# Fitting a helical minibinder to a ribosomal subunit interface protein

A face made of β-strands poses an awkward chemical problem. Where its side chains are small, a binder has little to grip, and where they are polar, the binder must replace the hydrogen bonds to water that it takes away. The site considered here, on a ribosomal subunit interface protein from Microvirga, has both kinds of surface, bordered by loops.

The target sequence is: MTLTRKPPIAVQSSTVELGTALPEYARTRVQQVAGKYFGDLSGAAVYFSREGASYRCTVNMQMGSLRIVTGEAVGPDCHRAFDGALGKAAKQLRRLKRALRDDKPFKLDKDALLREGLRGT

The starting design, a 92-residue minibinder, is: DEGETLEEKIERAKKRIEDLKEQSRKHFKKQADRPYKDFIREVEEIVKSSKGEEREEKIEKAVKDYIDAIFFLIKFFTEQFFIAVLLIIAEL

Predicted structure:
């Protein structure tokens, strides 16, 4: 079976009604953030809950085969909580991209040398 | 250096997969605590504000909401782990 689908971005809450506008906003923003740093979003999960008189949001993002990136925030409404959580996830994505970039010079040099060696055999 | 054998690539992939498994388990465990806390808080509010059949119906809904939240997390972490494994295997 072949799967050629858009990455799923699931949005759920336990005790909070979200309506239709916020989940669509969340899906769009997650896609934008993923594309800014990698473009390889495999999936994401956005979860809302109550935090006393405030709201909590957790954003999980899986970029390909890399480690999961998570951001969490509390805010006076779900929209603010989501924006905060996504911002924290974006910071983690920036750190992850930087870490991978620091590894690239080694791979490029070694790959070129390997190809030249294989030709000689 | 760059002369990594297929066997060495497979061993490195196994280590990546094990690391991803452990990271996924840690994230799930930490995040599952929130739906539990929400459930307990919801039940406490229901007990304080209702009795009899109304209370029972509200608690039953709170249990279903908790179960749904846990399944949401299980589905995401399980699916994303398998997708990551397949991508690692495809790199071999």
């Amino acid at each position: 079976m072949t799967l050629t689908r858009k990455p799923p971005i699931a949005v759920q809450s336990s005790t909070v009604e979200l309506g239709t506008a916020l989940p669509e906003y969340a899906r769009t923003r997650v896609q934008q953030v993923a594309g800014k740093y990698f473009g390889d979003l495999s999936g994401a999960a956005v979860y809302f809950s109550r935090e006393g008189a405030s709201y909590r949001c957790t954003v999980n993002m899986q970029m390909g085969s890399l480690r999961i990136v998570t951001g969490e925030a509390v805010g006076p409404d779900c929209h603010r909580a989501f924006d905060g959580a996504l911002g924290k996830a974006a910071k983690q994505l920036r750190r992850l991209k930087r870490a991978l970039r620091d590894d690239k010079p080694f791979k490029l040099d070694k790959d070129a040398l390997l190809r030249e060696g294989l030709r000689g055999t | 250096d760059e002369g990594e054998t297929l066997e060495e690539k497979i061993e490195r992939a196994k280590k990546r997969i094990e690391d991803l498994k452990e990271q996924s388990r840690k994230h799930f465990k930490k995040q599952a605590d929130r739906p539990y806390k929400d459930f307990i808080r919801e039940v406490e509010e229901i007990v304080k504000s209702s009795k009899g059949e109304e209370r029972e119906e509200k608690i039953e809904k709170a249990v279903k909401d908790y179960i749904d939240a846990i399944f949401f997390l299980i589905k995401f972490f399980t699916e994303q782990f398998f997708i990551a494994v397949l991508l690692i295997i495809a790199e071999l």

The binder meets the site with two helices. Helix 1 offers mainly polar side chains, while helix 2 lays mostly nonpolar ones across the strands. Every structure and outcome below is a computed prediction about binding, not a measurement. Each candidate is made by editing the running best, initially the starting design, and is compared with it. All edits are to the binder.

## Candidate 1: Gln80Arg/Ile88Leu

On helix 2, Gln80 lies against target Ser42, Gly43 and Gln62 and hydrogen-bonds to the Gly43 backbone, while Ile88 touches target Ser65. The candidate ranks worse. Leu88 keeps its contact, but Arg80 shifts the hydrogen bond to the backbone of target Ser42 and reaches Ile68. The longer, charged side chain may fit this spot less well, although the leucine could also contribute.

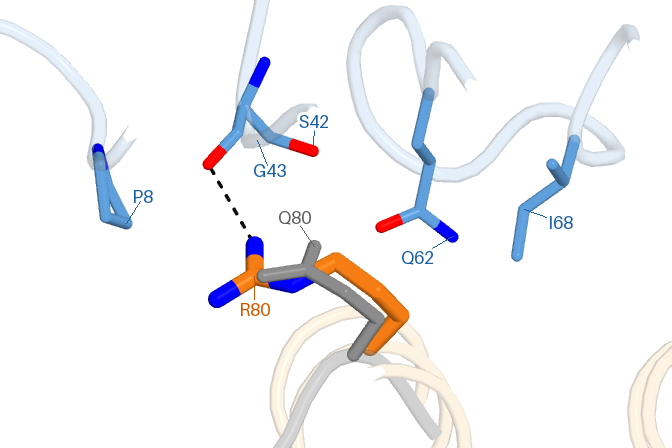
Gln80Arg near target Ser42, Gly43, Gln62 and Ile68, with the old side chain gray, the new one orange and target residues blue. Dashes in these pictures mark polar contacts in a single prediction; the text counts only contacts that most of the models share.

## Candidate 2: Asp1Glu/Gln80Tyr

Asp1, at the binder's N-terminus, has no lasting contact with the target, whereas Gln80 bonds to the backbone of target Gly43. Predicted affinity is far lower, and the model cannot place the binder reliably. Tyrosine is the likelier cause, since a rigid ring would struggle to reproduce the amide's close approach to the strand.

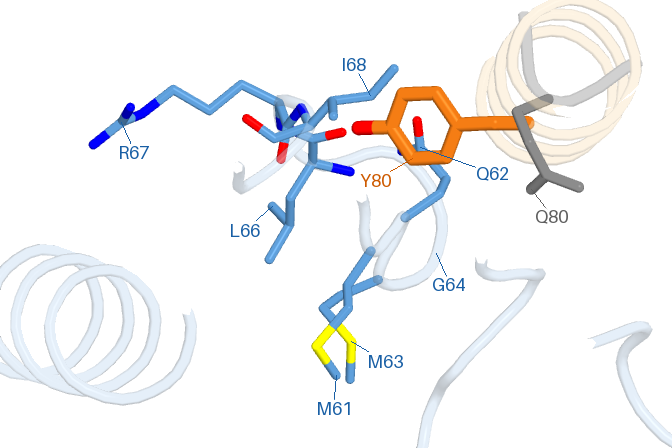
Gln80Tyr in superposed designs, with target Gln62, Met63, Gly64 and Ile68.

## Candidate 3: Glu2Pro/Glu42Lys

Neither Glu2, in the N-terminal loop, nor Glu42, on helix 1, engages the target consistently. The ranking is essentially unchanged, and the starting design remains the running best. Pro2 stays clear of the target and Lys42 only grazes target Thr15, which probably explains why even a charge reversal passes unnoticed.

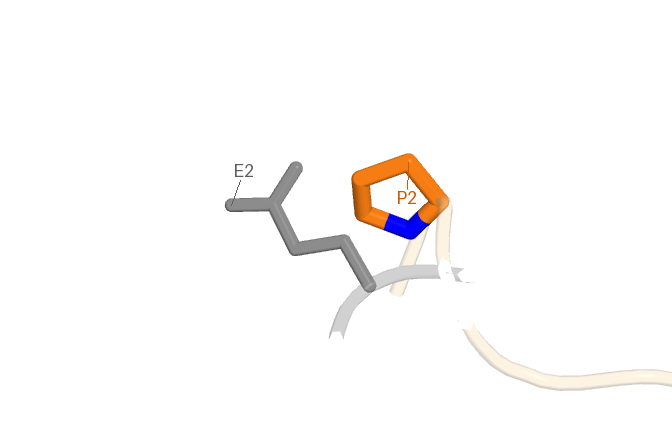
Glu2Pro in superposed designs, with no target residue near enough to draw.

## Candidate 4: Phe76Met/Leu87Phe

Phe76 on helix 2 covers target Gly43, Ala44, Ala45 and Asn60, and Leu87, farther along, rests against target Gly64. This pair ranks far worse and yields no dependable binding geometry. Glycine and alanine leave a shallow surface that a flat ring probably covers better than flexible methionine. Added bulk at position 87 may do harm of its own.

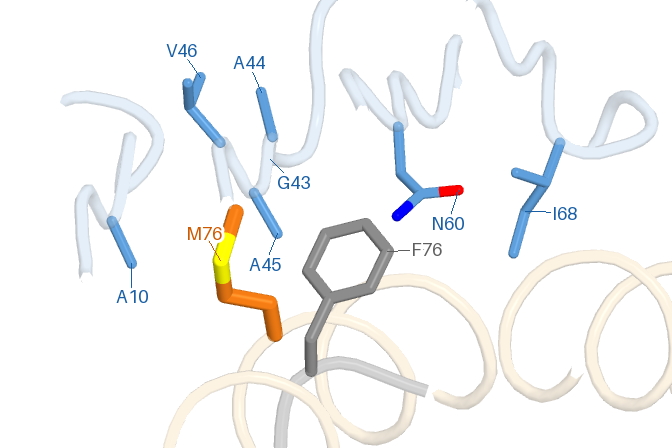
Phe76Met in superposed designs, with target Gly43, Ala44, Ala45 and Asn60.

## Candidate 5: Ala69Val/Phe77Tyr

Both edits enlarge helix 2 residues: Ala69 touches target Tyr47, and Phe77 touches target Ile68. Predicted affinity is much lower. Val69 reaches target Gln12 and Ser14 as well, and Tyr77 still meets Ile68, but the binder shifts. Its Phe72 loses target Val46 and Tyr47, and its Asp68 loses a backbone hydrogen bond with target Gln12. The extra bulk may wedge the helix out of position.

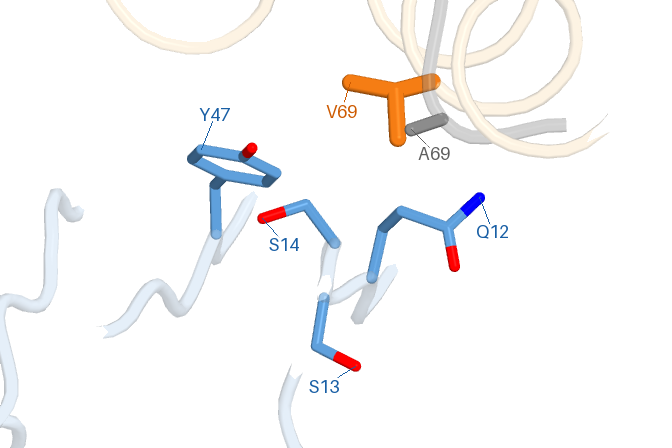
Ala69Val beside target Gln12, Ser13, Ser14 and Tyr47.

## Candidate 6: Gln31Met/Phe72Lys

Gln31 on helix 1 touches target Thr58 and hydrogen-bonds to Asn60. Phe72 on helix 2 spans target Ala10, Gln12, Ala45, Val46 and Tyr47. The result ranks far worse, with no credible placement of the binder. Methionine cannot replace the amide's hydrogen bonding, and lysine brings a charge to a largely nonpolar patch, so either edit could be responsible.

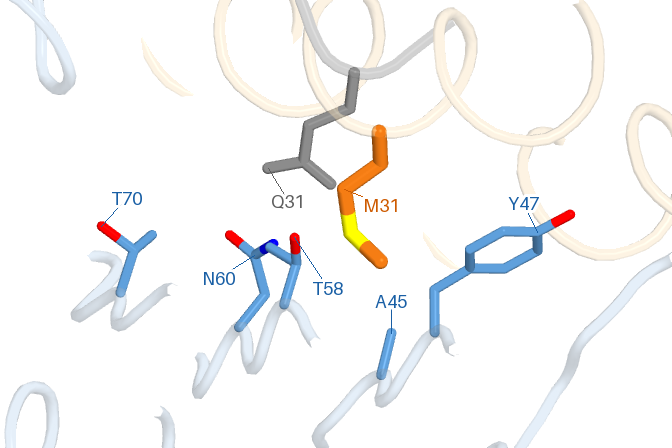
Gln31Met near target Thr58, Asn60 and Thr70.

## Candidate 7: Arg16Lys/Leu87Ala

These edits face the same target loop, where Arg16 on helix 1 hydrogen-bonds to Ser65 and Leu87 meets Gly64. Here predicted affinity is lower. Lys16 finds no lasting partner, and Ala87 merely brushes target Ser65. Both helices appear to loosen their hold on the loop.

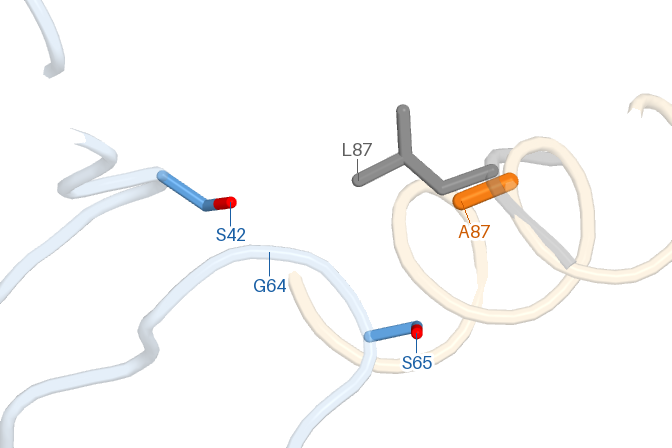
Leu87Ala near target Ser42, Gly64 and Ser65.

## Candidate 8: Asp1Gly/Phe72Ala

One edit changes the free N-terminal residue, and the other removes the ring lying between target Ala10 and Tyr47. The candidate ranks worse. Gly1 contacts nothing, Ala72 retains only target Gln12, and binder Asp68 loses its backbone hydrogen bond. New contacts appear elsewhere, including a salt bridge from binder Arg34 to target Glu72, but they apparently cannot repay the lost nonpolar burial.

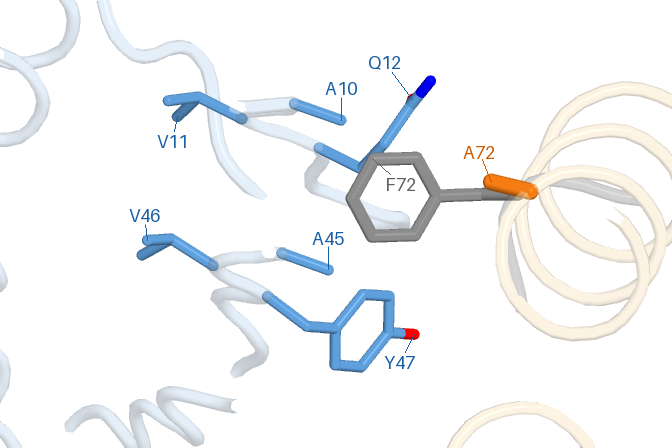
Phe72Ala with target Ala10, Gln12, Ala45, Val46 and Tyr47.

## Candidate 9: Glu2Asp/Phe76His

Glu2 lies outside the interface, while Phe76 covers the target's Gly43 to Ala45 stretch and Asn60. Predicted affinity is far lower. Asp2 makes no contact, and His76 keeps target Ala44 and Ala45 but gives up Gly43 and Asn60. Since position 2 has already accepted proline, histidine is the probable cause: its ring is smaller than phenylalanine's and costlier to strip of water.

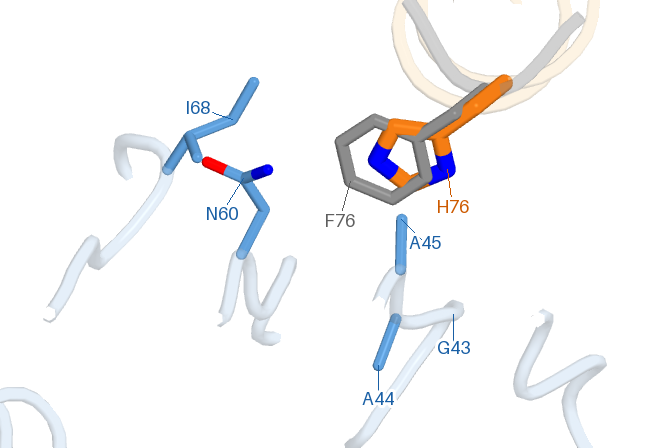
Phe76His with target Gly43, Ala44, Ala45 and Asn60.

## Candidate 10: His27Gln/Asp68Lys

His27 on helix 1 hydrogen-bonds to target Thr70, and Asp68 on helix 2 makes a backbone hydrogen bond with target Gln12. This candidate ranks better and becomes the running best, carrying both edits forward. Gln27 rests against Thr70 without the hydrogen bond. Lys68 keeps its backbone bond and also lies along Gln12, while binder Phe76 gains target Ile68. Closer packing may account for the gain, but neither edit can be credited alone.

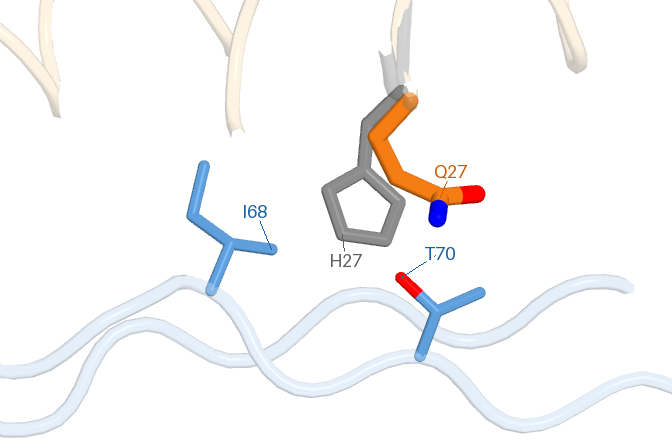
His27Gln beside target Ile68 and Thr70.

## Candidate 11: Gln31Ala/Phe77Pro

Gln31 supplies the hydrogen bond to target Asn60, and Phe77 a nonpolar contact with target Ile68. The pair ranks far worse, and the binder's position becomes uncertain. Alanine has no amide to offer, and proline, lacking a backbone NH, is likely to distort helix 2 in the middle of the interface.

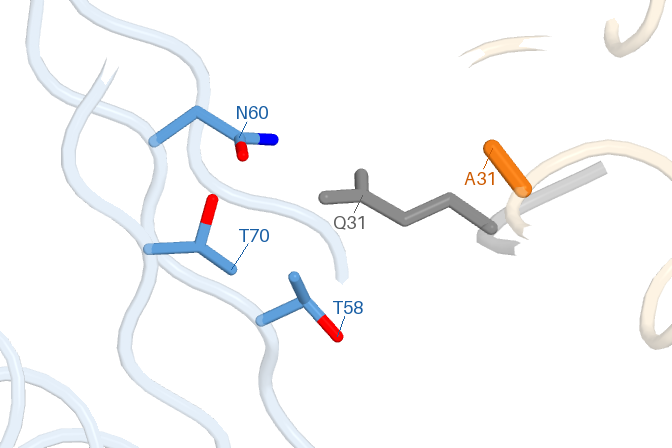
Gln31Ala in superposed designs, with target Thr58, Asn60 and Thr70.

## Candidate 12: Gln31Pro/Ala84Gly

Gln31, which meets target Thr58 and Asn60, changes together with Ala84, a helix 2 residue touching target Ser65. Predicted affinity is again much lower. Pro31 hardly reaches Asn60, Gly84 loses contact, and the binder moves, separating its Leu20 from target Arg67. Proline and glycine both tend to destabilize helices, which may compound the lost interactions.

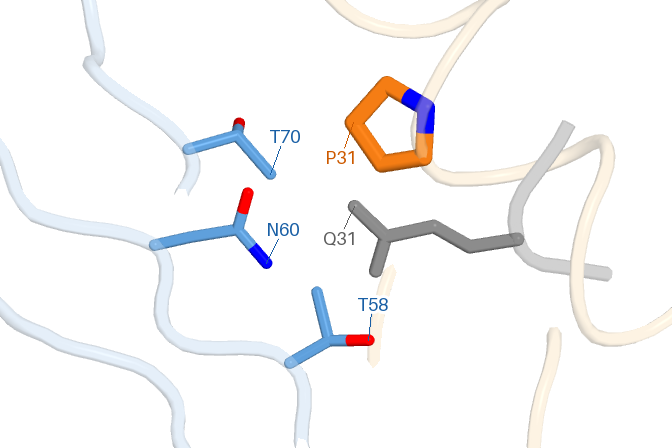
Gln31Pro near target Thr58, Asn60 and Thr70.

## Candidate 13: Phe77Met/Gln80Glu

Phe77 lies against target Ile68, and a turn away Gln80 bonds to the backbone of target Gly43. The edited binder ranks worse. Met77 still meets Ile68 and Glu80 still touches Gly43 and Gln62, but the hydrogen bond disappears and the binder shifts, forming others with target Thr70 and Ser13. Glutamate has glutamine's shape but cannot donate a hydrogen bond when charged, a plausible part of the loss.

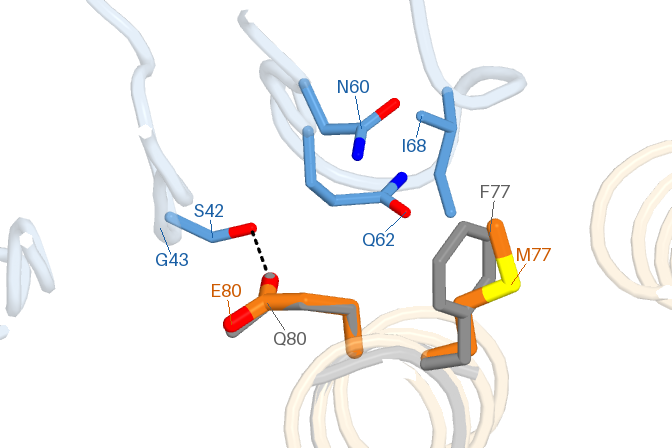
Phe77Met and Gln80Glu with target Ser42, Gly43, Gln62 and Ile68.

## Candidate 14: Ala84Ile/Leu87Phe

Near the end of helix 2, Ala84 touches target Ser65 and Leu87 touches target Gly64. With both enlarged, predicted affinity is far lower. Ile84 adds target Gln62 and Phe87 adds Ser65, yet binder Ile88 loses Ser65. The contacts alone do not explain so large a drop, though crowding against the loop is possible.

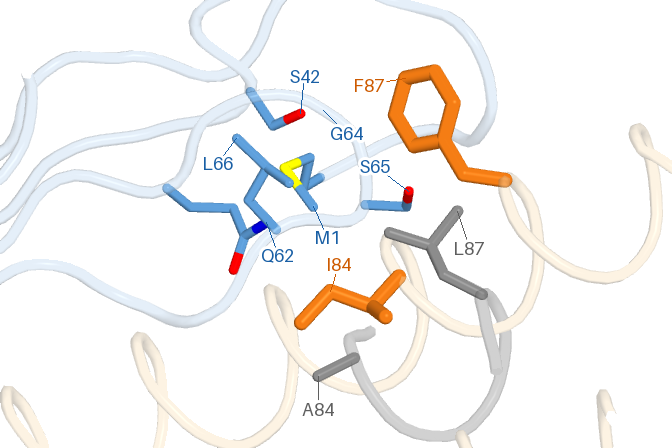
Ala84Ile and Leu87Phe near target Gln62, Gly64 and Ser65.

## Candidate 15: Gln27Asn/Phe72Lys

Gln27 rests against target Thr70, and Phe72 spreads across the strands bearing target Ala10 and Tyr47. The candidate ranks far worse. The shorter Asn27 only skims target Ile68 and Thr70, and Lys72 keeps just Gln12. As the binder shifts, its Lys68 loses target Gln12 and its Ala69 loses Tyr47. Alongside the alanine variant, this suggests that the ring at position 72 seats this part of helix 2.

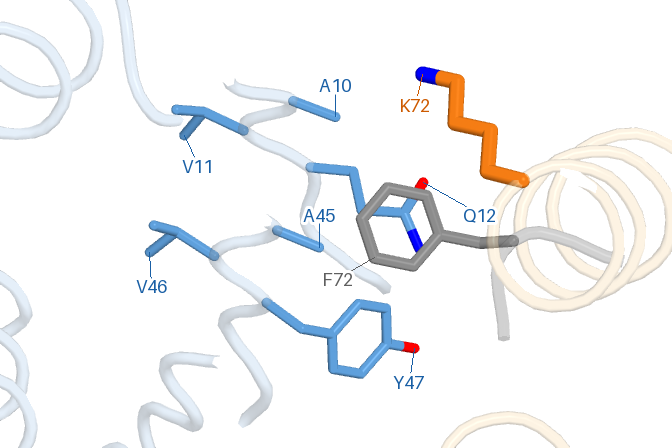
Phe72Lys with target Ala10, Gln12, Ala45, Val46 and Tyr47.

## Candidate 16: Gln23Asn/Ser24His

On helix 1, Gln23 touches target Arg67 and, in the running best, hydrogen-bonds to the backbone of target Ile68. Its neighbor Ser24 has no persistent partner. Predicted affinity is higher, and both edits pass into the new running best. Asn23 preserves the old interactions, while His24 hydrogen-bonds to target Gln62 and leans against Ile68. Binder Gln27 also gains Ile68 and a hydrogen bond to Thr70, although Leu20 loses Arg67. Histidine seems to fill unused space with suitable polar chemistry, but its effect is not separated from asparagine's.

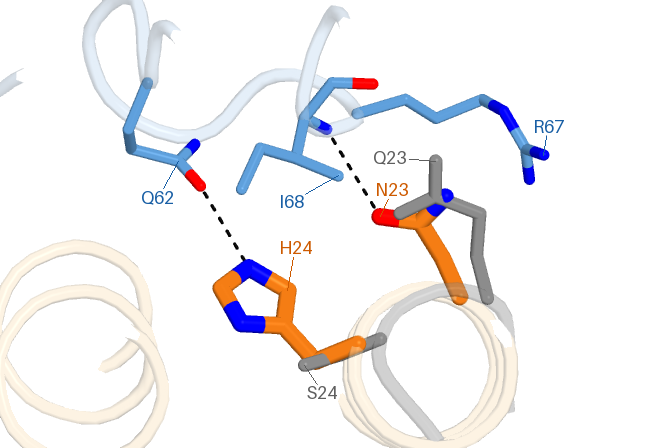
Gln23Asn and Ser24His beside target Gln62, Arg67 and Ile68.

## Candidate 17: Arg34Glu/Phe77Ile

Arg34 on helix 1 forms a salt bridge with target Glu51 while lying against the like-charged Arg56, and Phe77 meets target Ile68. This combination ranks far worse, leaving no trustworthy model of the complex. Glutamate might suit Arg56, but it would repel target Glu51 and Glu72 nearby. The β-branched isoleucine may also be a poor substitute for the ring.

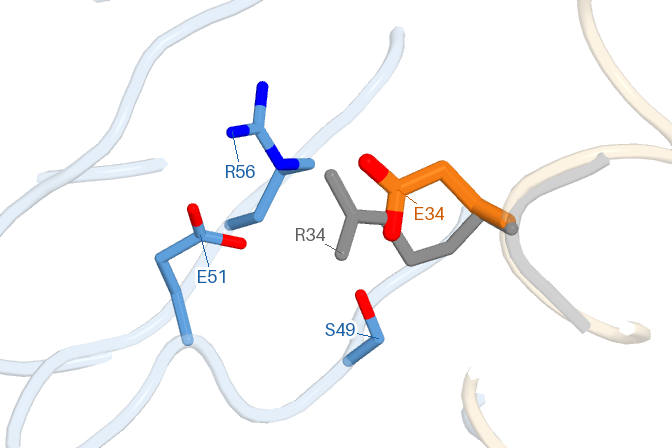
Arg34Glu in superposed designs, with target Ser49, Glu51 and Arg56.

## Candidate 18: Arg16His/Pro35Ile

Both edits lie on helix 1, where Arg16 hydrogen-bonds to target Ser65 and Pro35 makes no regular contact. The candidate ranks better, and both edits are kept. His16 nestles against Ser65 and bonds to its backbone, Ile35 reaches target Tyr47, and binder Phe77 gains target Asn60. The losses include the salt bridge from binder Arg34 to target Glu51 and the backbone bond between binder Lys68 and target Gln12. A closer fit at the loop, new nonpolar burial and a helix relieved of proline could each contribute.

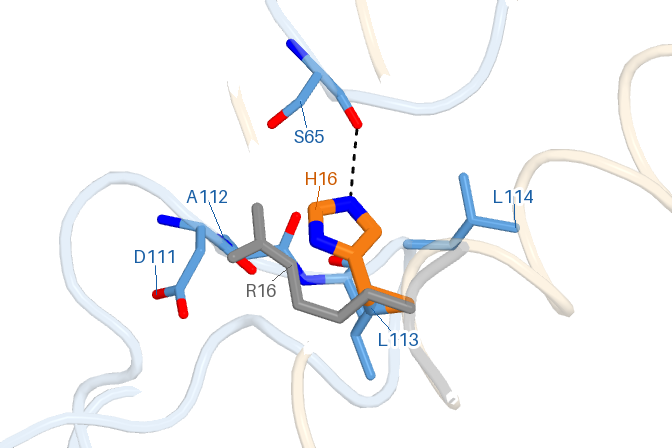
Arg16His in superposed designs, with target Ser65, Asp111 and Leu114.

## What the target asks of a binder

Candidate 18 is the overall best. It carries Arg16His/Gln23Asn/Ser24His/His27Gln/Pro35Ile/Asp68Lys, ranks far better than the starting design and has a confidently modelled interface.

Its sequence is: DEGETLEEKIERAKKHIEDLKENHRKQFKKQADRIYKDFIREVEEIVKSSKGEEREEKIEKAVKDYIKAIFFLIKFFTEQFFIAVLLIIAEL

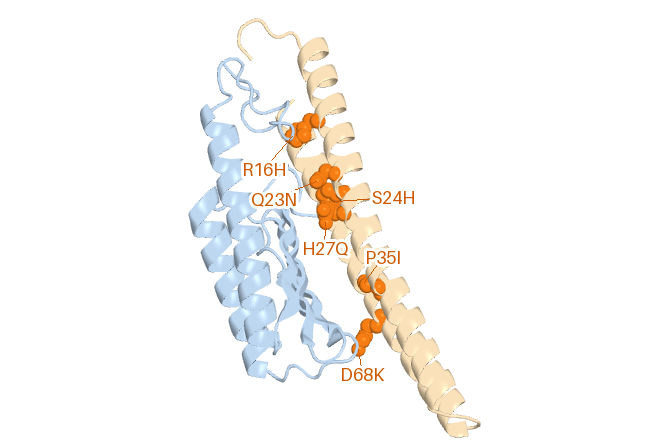
The final complex, with the target pale blue, the binder pale orange and side chains that differ from the start as orange spheres.

Because the edits come in pairs, the preferences at single positions are inferences. On helix 2, the predictions favor phenylalanines at binder positions 72 and 76, covering the target's small strand residues, and at 77, against target Ile68. They favor glutamine at 80 to bond with the Gly43 backbone, alanine at the close approaches of 69 and 84, and leucine at 87 beside the loop. Lysine at 68 fits along target Gln12.

On helix 1, they favor mostly neutral hydrogen-bonding side chains of the proper reach: His16 for target Ser65, Asn23 for the Ile68 backbone, His24 for Gln62, Gln27 for Thr70 and Gln31 for Asn60. A nonpolar residue at 35 can meet target Tyr47. At the margins of the final model, binder Lys30 and Arg34 pair with target Glu72, and binder Arg12 with target Asp111.

The predictions disfavor shrinking the central rings or making them polar, replacing the amides at 31 and 80, adding bulk where helix 2 already sits close, and putting proline or glycine into the contacting helices. Above all, they favor keeping the aromatic core intact and improving the fit around it.